# Mutational study of a minibinder against an HMA domain-containing protein

The target was an HMA domain-containing protein from Pseudomonadota.

Target sequence: MSKFLATGAVMAFLFAAVPAHAETTTATLTVDKMSCVTCPLTVRKAMERVAGVIKVDVDYDSKTATVTFDDEQTSIDEIANASTEIGYPATPK

Starting binder sequence: PFDFFESIIDGAIKDLEENGDNPETIQRIIDIMDSIIEAIIQRLMNSGGDDEEIKEEIEEADDFFDKQIDKVLDKFEKRRRRRRSQ

This is the structural model for those sequences.
């Protein structure tokens, strides 16, 4: 009987040690006007500067950006707007 | 070799301050940087250097352009943060 409490405590300890509030969403946008060598770098950096964006992966060949973000801090529309306002029109897929 | 290119880019970034934070001005600066990186890549491909020399020069160029893009976005983002906070 006491042994299952020790096992439960270990399970709870592992859960308590992991920050479980990191909810992330991954979404893809089409990004227009990415026809230059520096374009993907510019789009990536513009999107990464949005508070709540965790990762941006820009694919030059398909003209898309795949973003991982905290949907409690930002939205795909805010991320798309960051790219659009610097001259790279971005539309959520 | 980047000092000359930096002065060209800095001049274009100053035009951003004068013309405002519109997408067309940012795109002109990007076009200038793209022309410069293309010239750098062509010189490296024609240099006859070994792979290690070419890799080092590409890394220096990548760091250089990363800094220039940060300058552009810093100026643009300052104006955007003001509008967003209203």
């Amino acid at each position: 009987m006491s042994k299952f409490l020790a096992t439960g405590a270990v399970m709870a300890f592992l859960f308590a040690a992991v920050p479980a509030h990191a909810e992330t969403t991954t979404a893809t946008l089409t990004v227009d006007k990415m026809s230059c060598v520096t374009c993907p770098l510019t789009v990536r950096k513009a999107m990464e500067r949005v508070a709540g964006v965790i990762k941006v992966d820009v694919d030059y060949d398909s003209k898309t950006a795949t973003v991982t973000f905290d949907d409690e801090q930002t939205s795909i529309d805010e991320i798309a707007n960051a790219s659009t306002e610097i001259g790279y029109p971005a539309t959520p897929k | 070799p980047f000092d000359f290119f930096e002065s060209i880019i800095d001049g274009a970034i100053k035009d951003l301050e004068e013309n405002g934070d519109n997408p067309e001005t940012i795109q002109r600066i990007i076009d200038i940087m793209d022309s410069i990186i293309e010239a750098i890549i062509q010189r490296l491909m024609n240099s006859g250097g070994d792979d290690e020399e070419i890799k080092e020069e590409i890394e220096e160029a990548d760091d250089f352009f990363d800094k220039q893009i940060d300058k552009v976005l810093d100026k643009f983002e300052k104006r955007r943060r003001r509008r967003r906070s209203q």

All structures and binding outcomes described here were computed, and none was measured.

## Round 1: I26F + D34L

I26F + D34L was predicted to weaken binding greatly relative to the starting design, which remained the reference, meaning the best design so far. In the binder's second helix, I26 had rested against target I86, while D34 had touched target C36 and hydrogen-bonded to the backbone of V37. The variant could not be placed reliably on the target. Either larger side chain may have crowded the interface.

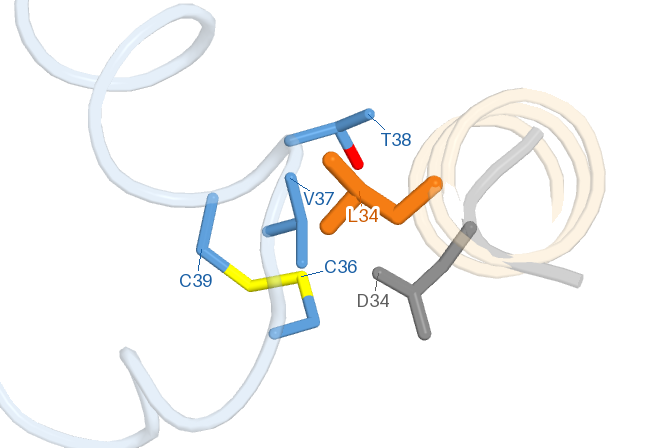
D34L near target C36, V37, T38 and C39, with the variant overlaid on the earlier pose, the old side chain in gray, the new in orange and target residues in blue. In every panel, a dashed line is a polar contact in that particular model; the text goes by what most predictions agree on, which may be fewer bonds.

## Round 2: Q27R + I30V + I37Y

Q27R + I30V + I37Y ranked better and became the reference. Binder R27 kept the glutamine's contacts with target G87 and Y88, moved its hydrogen bond from the backbone of I86 to that of G87, and reached K33 despite their like charges. Binder V30 still met target T42, and Y37 lay against target T38, whereas I37 had touched V37. Binder D34 also gained contact and hydrogen bonding with T38. A closer fit along this helix may explain the gain, though no mutation could be credited alone.

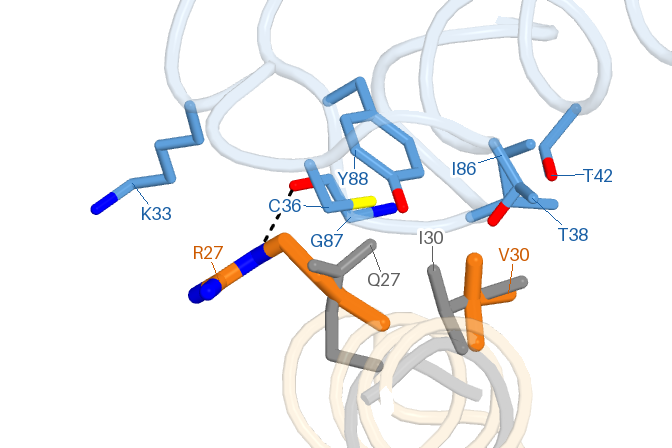
Q27R and I30V with target K33, T38, T42, I86, G87 and Y88.

## Round 3: V30T + Y37F + I69K

Computed binding fell sharply with V30T + Y37F + I69K, and no dependable complex emerged. Binder V30 and Y37 had contacted target T42 and T38, respectively, and I69, in the third helix, had nestled against target L41, T42 and K45. A lysine there would bring positive charge into a hydrophobic contact beside K45, a plausible but unisolated cause.

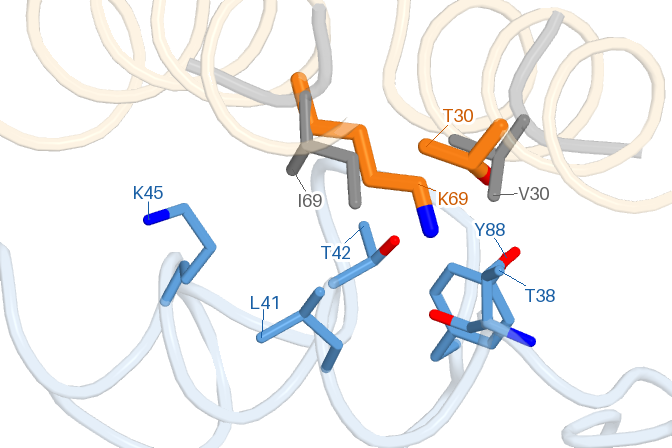
I69K and V30T overlaid on the earlier pose, near target T38, L41, T42 and K45.

## Round 4: P23F + E77K

P23F + E77K was predicted to be harmful. Binder F23 kept the proline's contact with target E85 and added G87, but binder R27 lost target Y88. Binder K77 only grazed target R49, with which the glutamate had formed a salt bridge. Reversing that charge probably cost more than the new contacts returned.

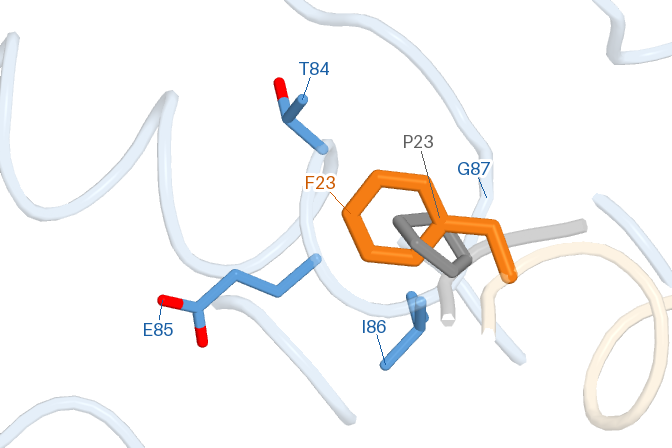
P23F beside target T84, E85, I86 and G87.

## Round 5: D70Q + D74Y

D70Q + D74Y ranked far worse. Binder D70 had formed salt bridges with target K45 and R49, and D74 with R49. The variant's placement was uncertain, probably because neutral side chains could not complement this basic patch.

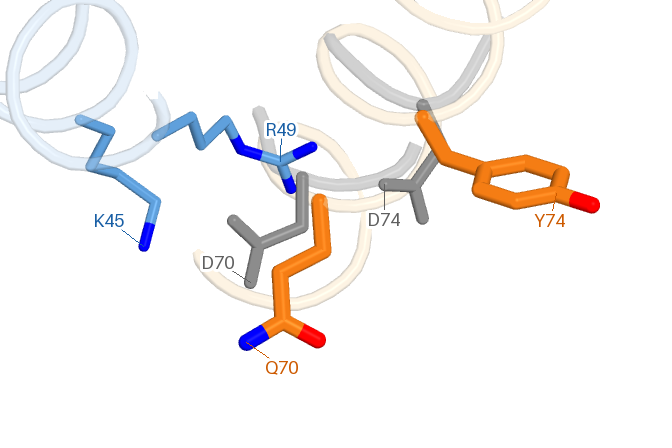
D70Q and D74Y overlaid on the earlier pose, facing target K45 and R49.

## Round 6: P1S + I26V

P1S + I26V was predicted to boost binding and was carried forward in the new reference. Binder position 1 had no steady target contact before or after. The smaller V26 preserved the contact with target I86, and binder D66 came to rest against target K45. A compact side chain at 26 may let the helices settle more closely, consistent with round 1, although P1S could have contributed.

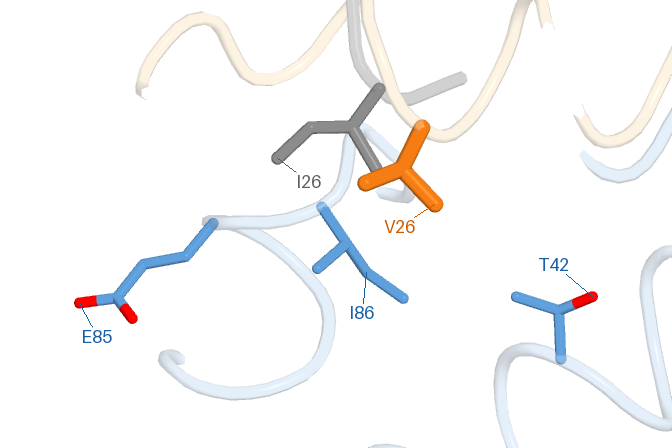
I26V with target T42, E85 and I86.

## Round 7: R27Y + D70E + E77D

With R27Y + D70E + E77D, computed binding went down. Binder Y27 still touched target K33, G87 and Y88, but a main-chain hydrogen bond with I86 replaced the bond to G87. Binder E70 and D77 retained their salt bridges, although position 70 lost a backbone hydrogen bond to target R49. Binder E24 gained a salt bridge with K33. These mixed changes did not clearly explain the decline.

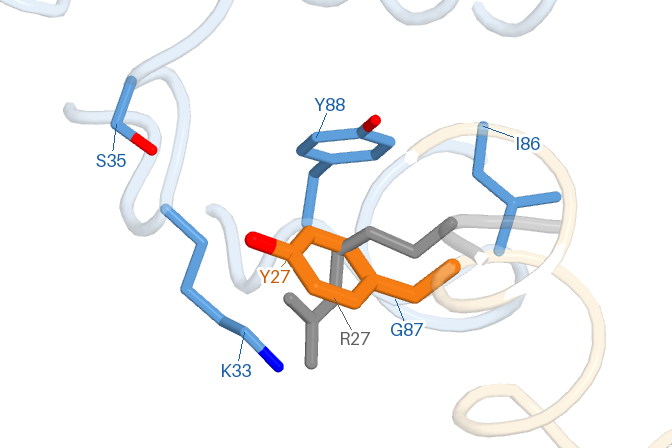
R27Y beside target K33, I86, G87 and Y88.

## Round 8: R27Q + L73Y + R80E

R27Q + L73Y + R80E was predicted to diminish binding severely, and its pose was unreliable. Binder L73 had sat among target K45, A46, R49 and I86, where a tyrosine may be too large. R80E turned the salt-bridge partner of target E85 into a like charge, and R27Q removed the arginine that had reached target K33.

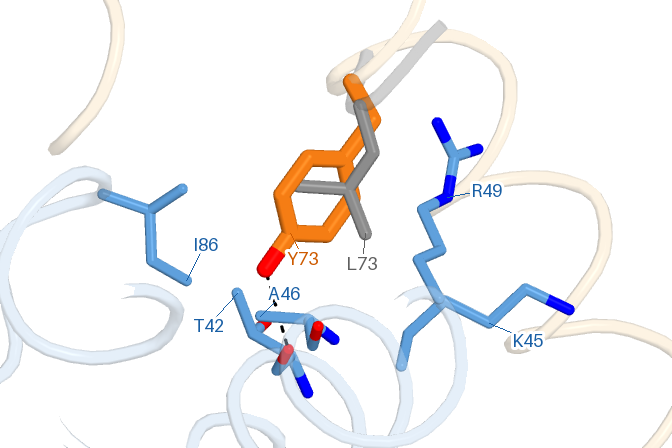
L73Y among target T42, K45, A46, R49 and I86.

## Round 9: D34N + Y37L

D34N + Y37L ranked worse. Binder N34 kept its contacts with target C36 and T38 and its bond to the V37 backbone, but lost the hydrogen bonding to T38. Binder L37 scarcely reached T38, which the tyrosine had covered. New contact between binder V30 and T38 apparently did not compensate, and either mutation could have been responsible.

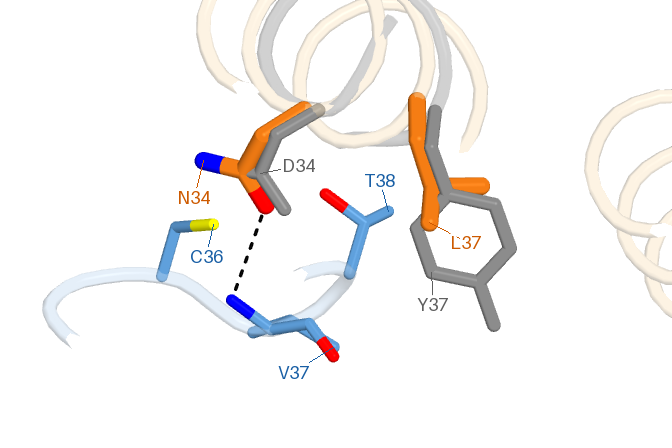
D34N and Y37L with target C36, V37 and T38.

## Round 10: I69S + D74S

I69S + D74S was predicted to weaken binding. Binder S69 still touched target L41 and K45 and hydrogen-bonded to T42, but offered less nonpolar surface than isoleucine. Binder S74 exchanged a salt bridge with target R49 for a hydrogen bond. These polar bonds seemed poor substitutes for hydrophobic burial and charge pairing.

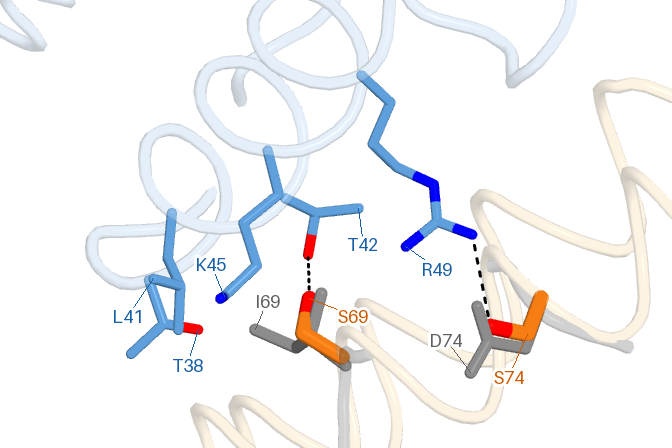
I69S and D74S with target L41, T42, K45 and R49.

## Round 11: R27A + L73S

Computed binding dropped steeply for R27A + L73S, which had no trustworthy placement. Alanine could not span target K33, G87 and Y88 as binder R27 had. Serine at 73 would probably leave a gap beside target A46 and I86, where leucine had supplied hydrophobic bulk.

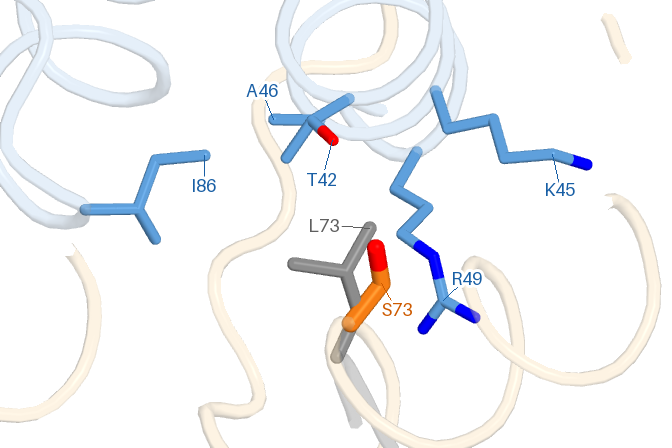
L73S overlaid on the earlier pose, among target K45, A46, R49 and I86.

## Round 12: D34S + L73G + R80Q

D34S + L73G + R80Q was predicted to be very harmful, and the binding mode was left unresolved. The mutations shortened binder D34 beside target C36, V37 and T38, removed the L73 side chain, and neutralized the partner of target E85. Glycine also tends to destabilize helices, making L73G a likely contributor.

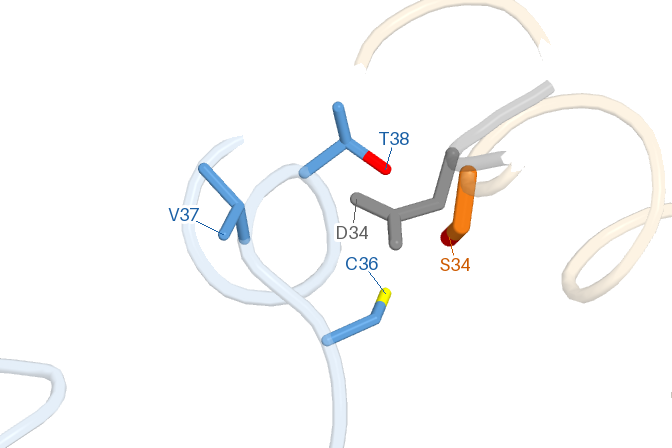
D34S overlaid on the earlier pose, near target C36, V37 and T38.

## Round 13: D70Y + D74S

D70Y + D74S ranked far worse and yielded no credible complex. As in round 5, the binder lost aspartates that had paired with target K45 and R49. D74S had been part of a milder decline in round 10, which suggested that replacing D70 was especially costly.

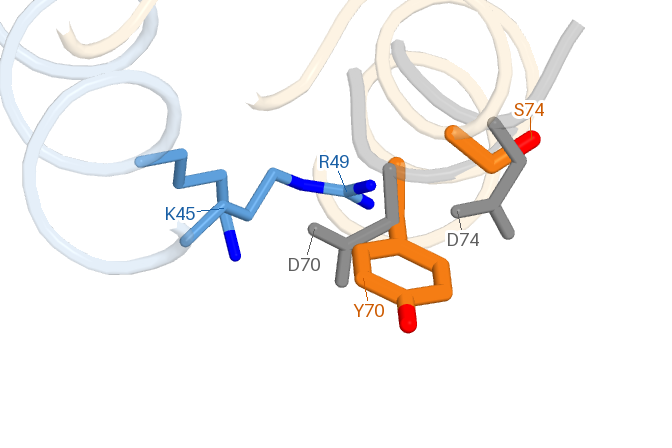
D70Y and D74S overlaid on the earlier pose, facing target K45 and R49.

## Round 14: D70A + F76I + E77I

D70A + F76I + E77I was predicted to weaken binding greatly, again without a reliable pose. Binder D70 and E77 had both paired with target R49, and F76 had lain against target E85 and I86. Nonpolar replacements could not maintain the salt bridges, and isoleucine may have lacked the ring's reach.

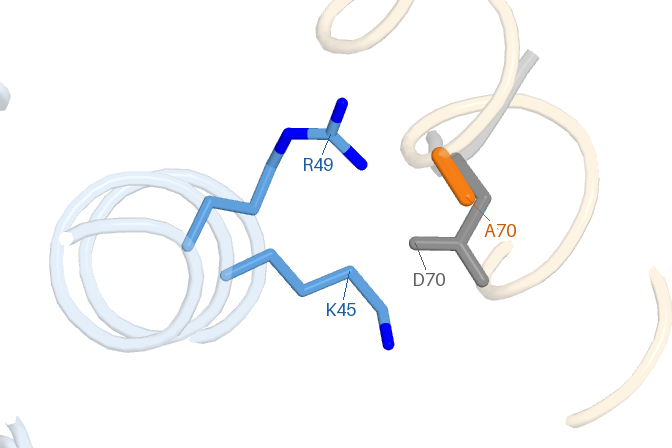
D70A near target K45 and R49.

## Round 15: D74G + F76V + E77R

For D74G + F76V + E77R, computed binding went far down. Binder G74 had no steady target contact, and R77 lay against target R49, so salt bridging gave way to probable repulsion. Binder V76 lost target E85 and only brushed I86. Charge complementarity and packing thus appeared to suffer together.

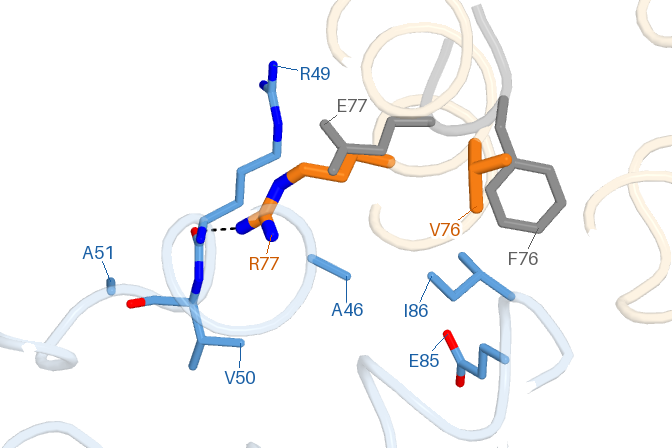
F76V and E77R with target A46, R49, E85 and I86.

## Round 16: Y37R + D70Q

Y37R + D70Q ranked far worse, and its position on the target was uncertain. Arginine replaced the binder ring that had rested on target T38. Glutamine at 70 could hydrogen-bond but lacked the charge to pair with target K45 and R49, a likely liability shared with round 5.

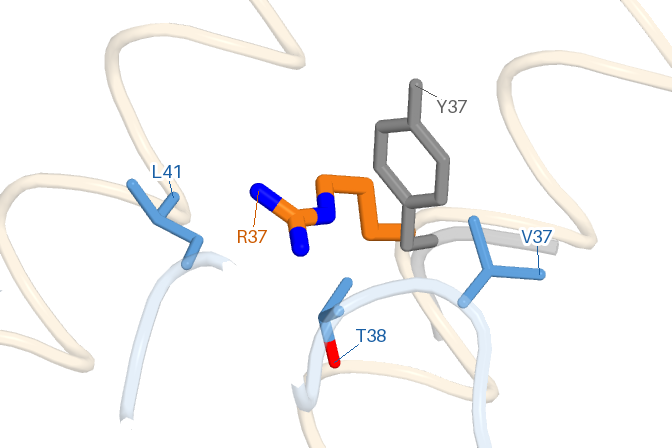
Y37R overlaid on the earlier pose, near target V37, T38 and L41.

## Round 17: E17D + D34A

E17D + D34A was predicted to strengthen binding and became the reference. Position 17, in the binder's first helix, made no steady target contact in either form. Binder A34 gave up the aspartate's hydrogen bonds but still touched target C36 and T38. Binder V30 gained contact and a backbone hydrogen bond with T38, while Y37 lost T38 and touched target V37.

The aspartate's bonds were therefore dispensable in the model. Alanine may have helped by favoring the helix and avoiding a partly buried charge, although E17D was not tested separately.

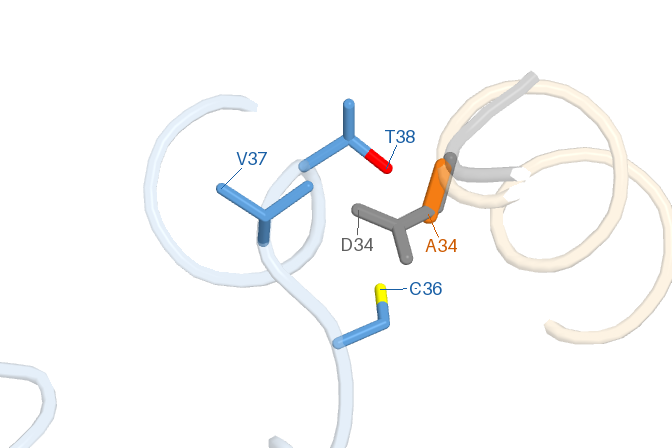
D34A beside target C36, V37 and T38.

## Round 18: I29V + I58L + F65L

I29V + I58L + F65L was predicted to diminish binding. None of the original binder residues had steadily touched the target. Binder L65 newly reached target T38 and L41, but Y37 lost its contact with target V37, and D70 no longer rested against target K45. Altered packing within the binder may have disturbed its binding face.

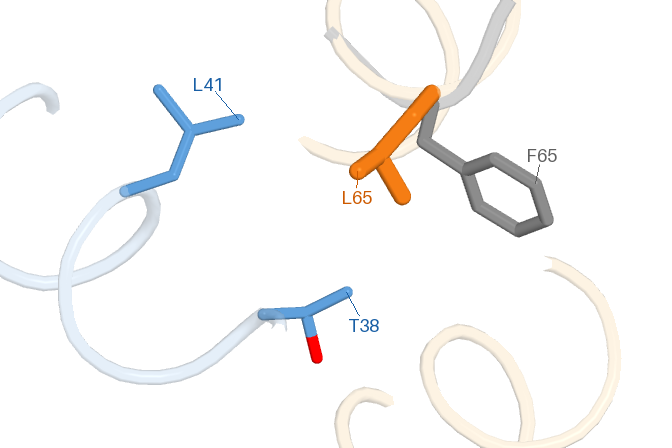
F65L near target T38 and L41.

## Round 19: E38D + D66E + E77A

E38D + D66E + E77A ranked worse. Binder E66 kept the salt bridge with target K45, added one with R44 and touched L41. However, the shorter binder D38 nearly lost target V37, and A77 gave up the salt bridge with target R49. These losses seemingly outweighed the gains at 66.

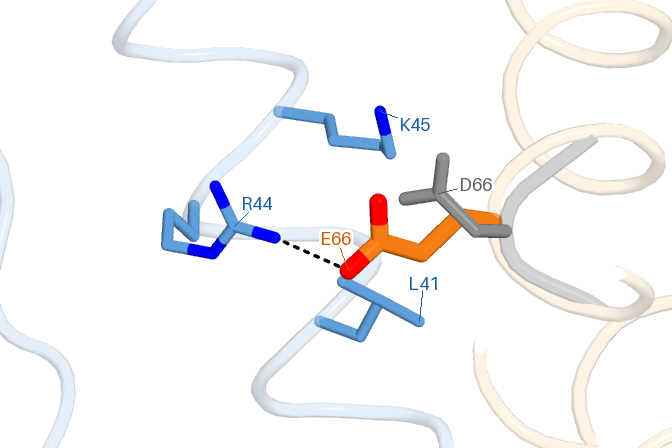
D66E with target L41, R44 and K45.

## The final design

The best design was that of round 17, carrying P1S + E17D + I26V + Q27R + I30V + D34A + I37Y. It ranked far better than the start, and its interface was predicted with confidence.

Final binder sequence: SFDFFESIIDGAIKDLDENGDNPETVRRIVDIMASIYEAIIQRLMNSGGDDEEIKEEIEEADDFFDKQIDKVLDKFEKRRRRRRSQ

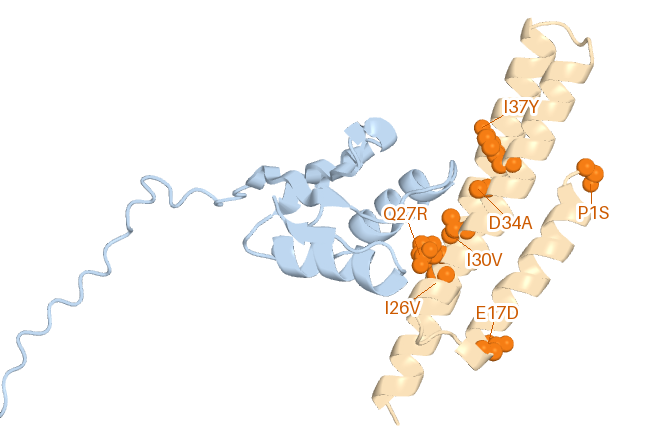
The final complex, with the target in pale blue, the binder in pale orange and side chains that differ from the start as orange spheres.

## What the predictions favored

Because mutations were always combined, preferences at single positions remained inferences. On the binder's third helix, the predictions favored acidic D66, D70, D74 and E77 facing target K45 and R49. Every variant that neutralized or reversed 70, 74 or 77 ranked worse. They also favored hydrophobic I69 against target L41 and T42, L73 against A46 and I86, aromatic F76 over E85 and I86, and basic R80 paired with E85.

On the second helix, they favored compact nonpolar side chains: V26 against target I86, V30 against T38 and T42, and A34 against C36 and T38. Longer side chains suited the ends, with binder R27 reaching target G87 and Y88, and binder Y37 and E38 meeting target V37.

The changes to avoid, according to these predictions, were positive charge near target K45 and R49, extra bulk at binder 26 or 34, loss of hydrophobic surface at 69 or 76, and a much larger or smaller side chain at 73.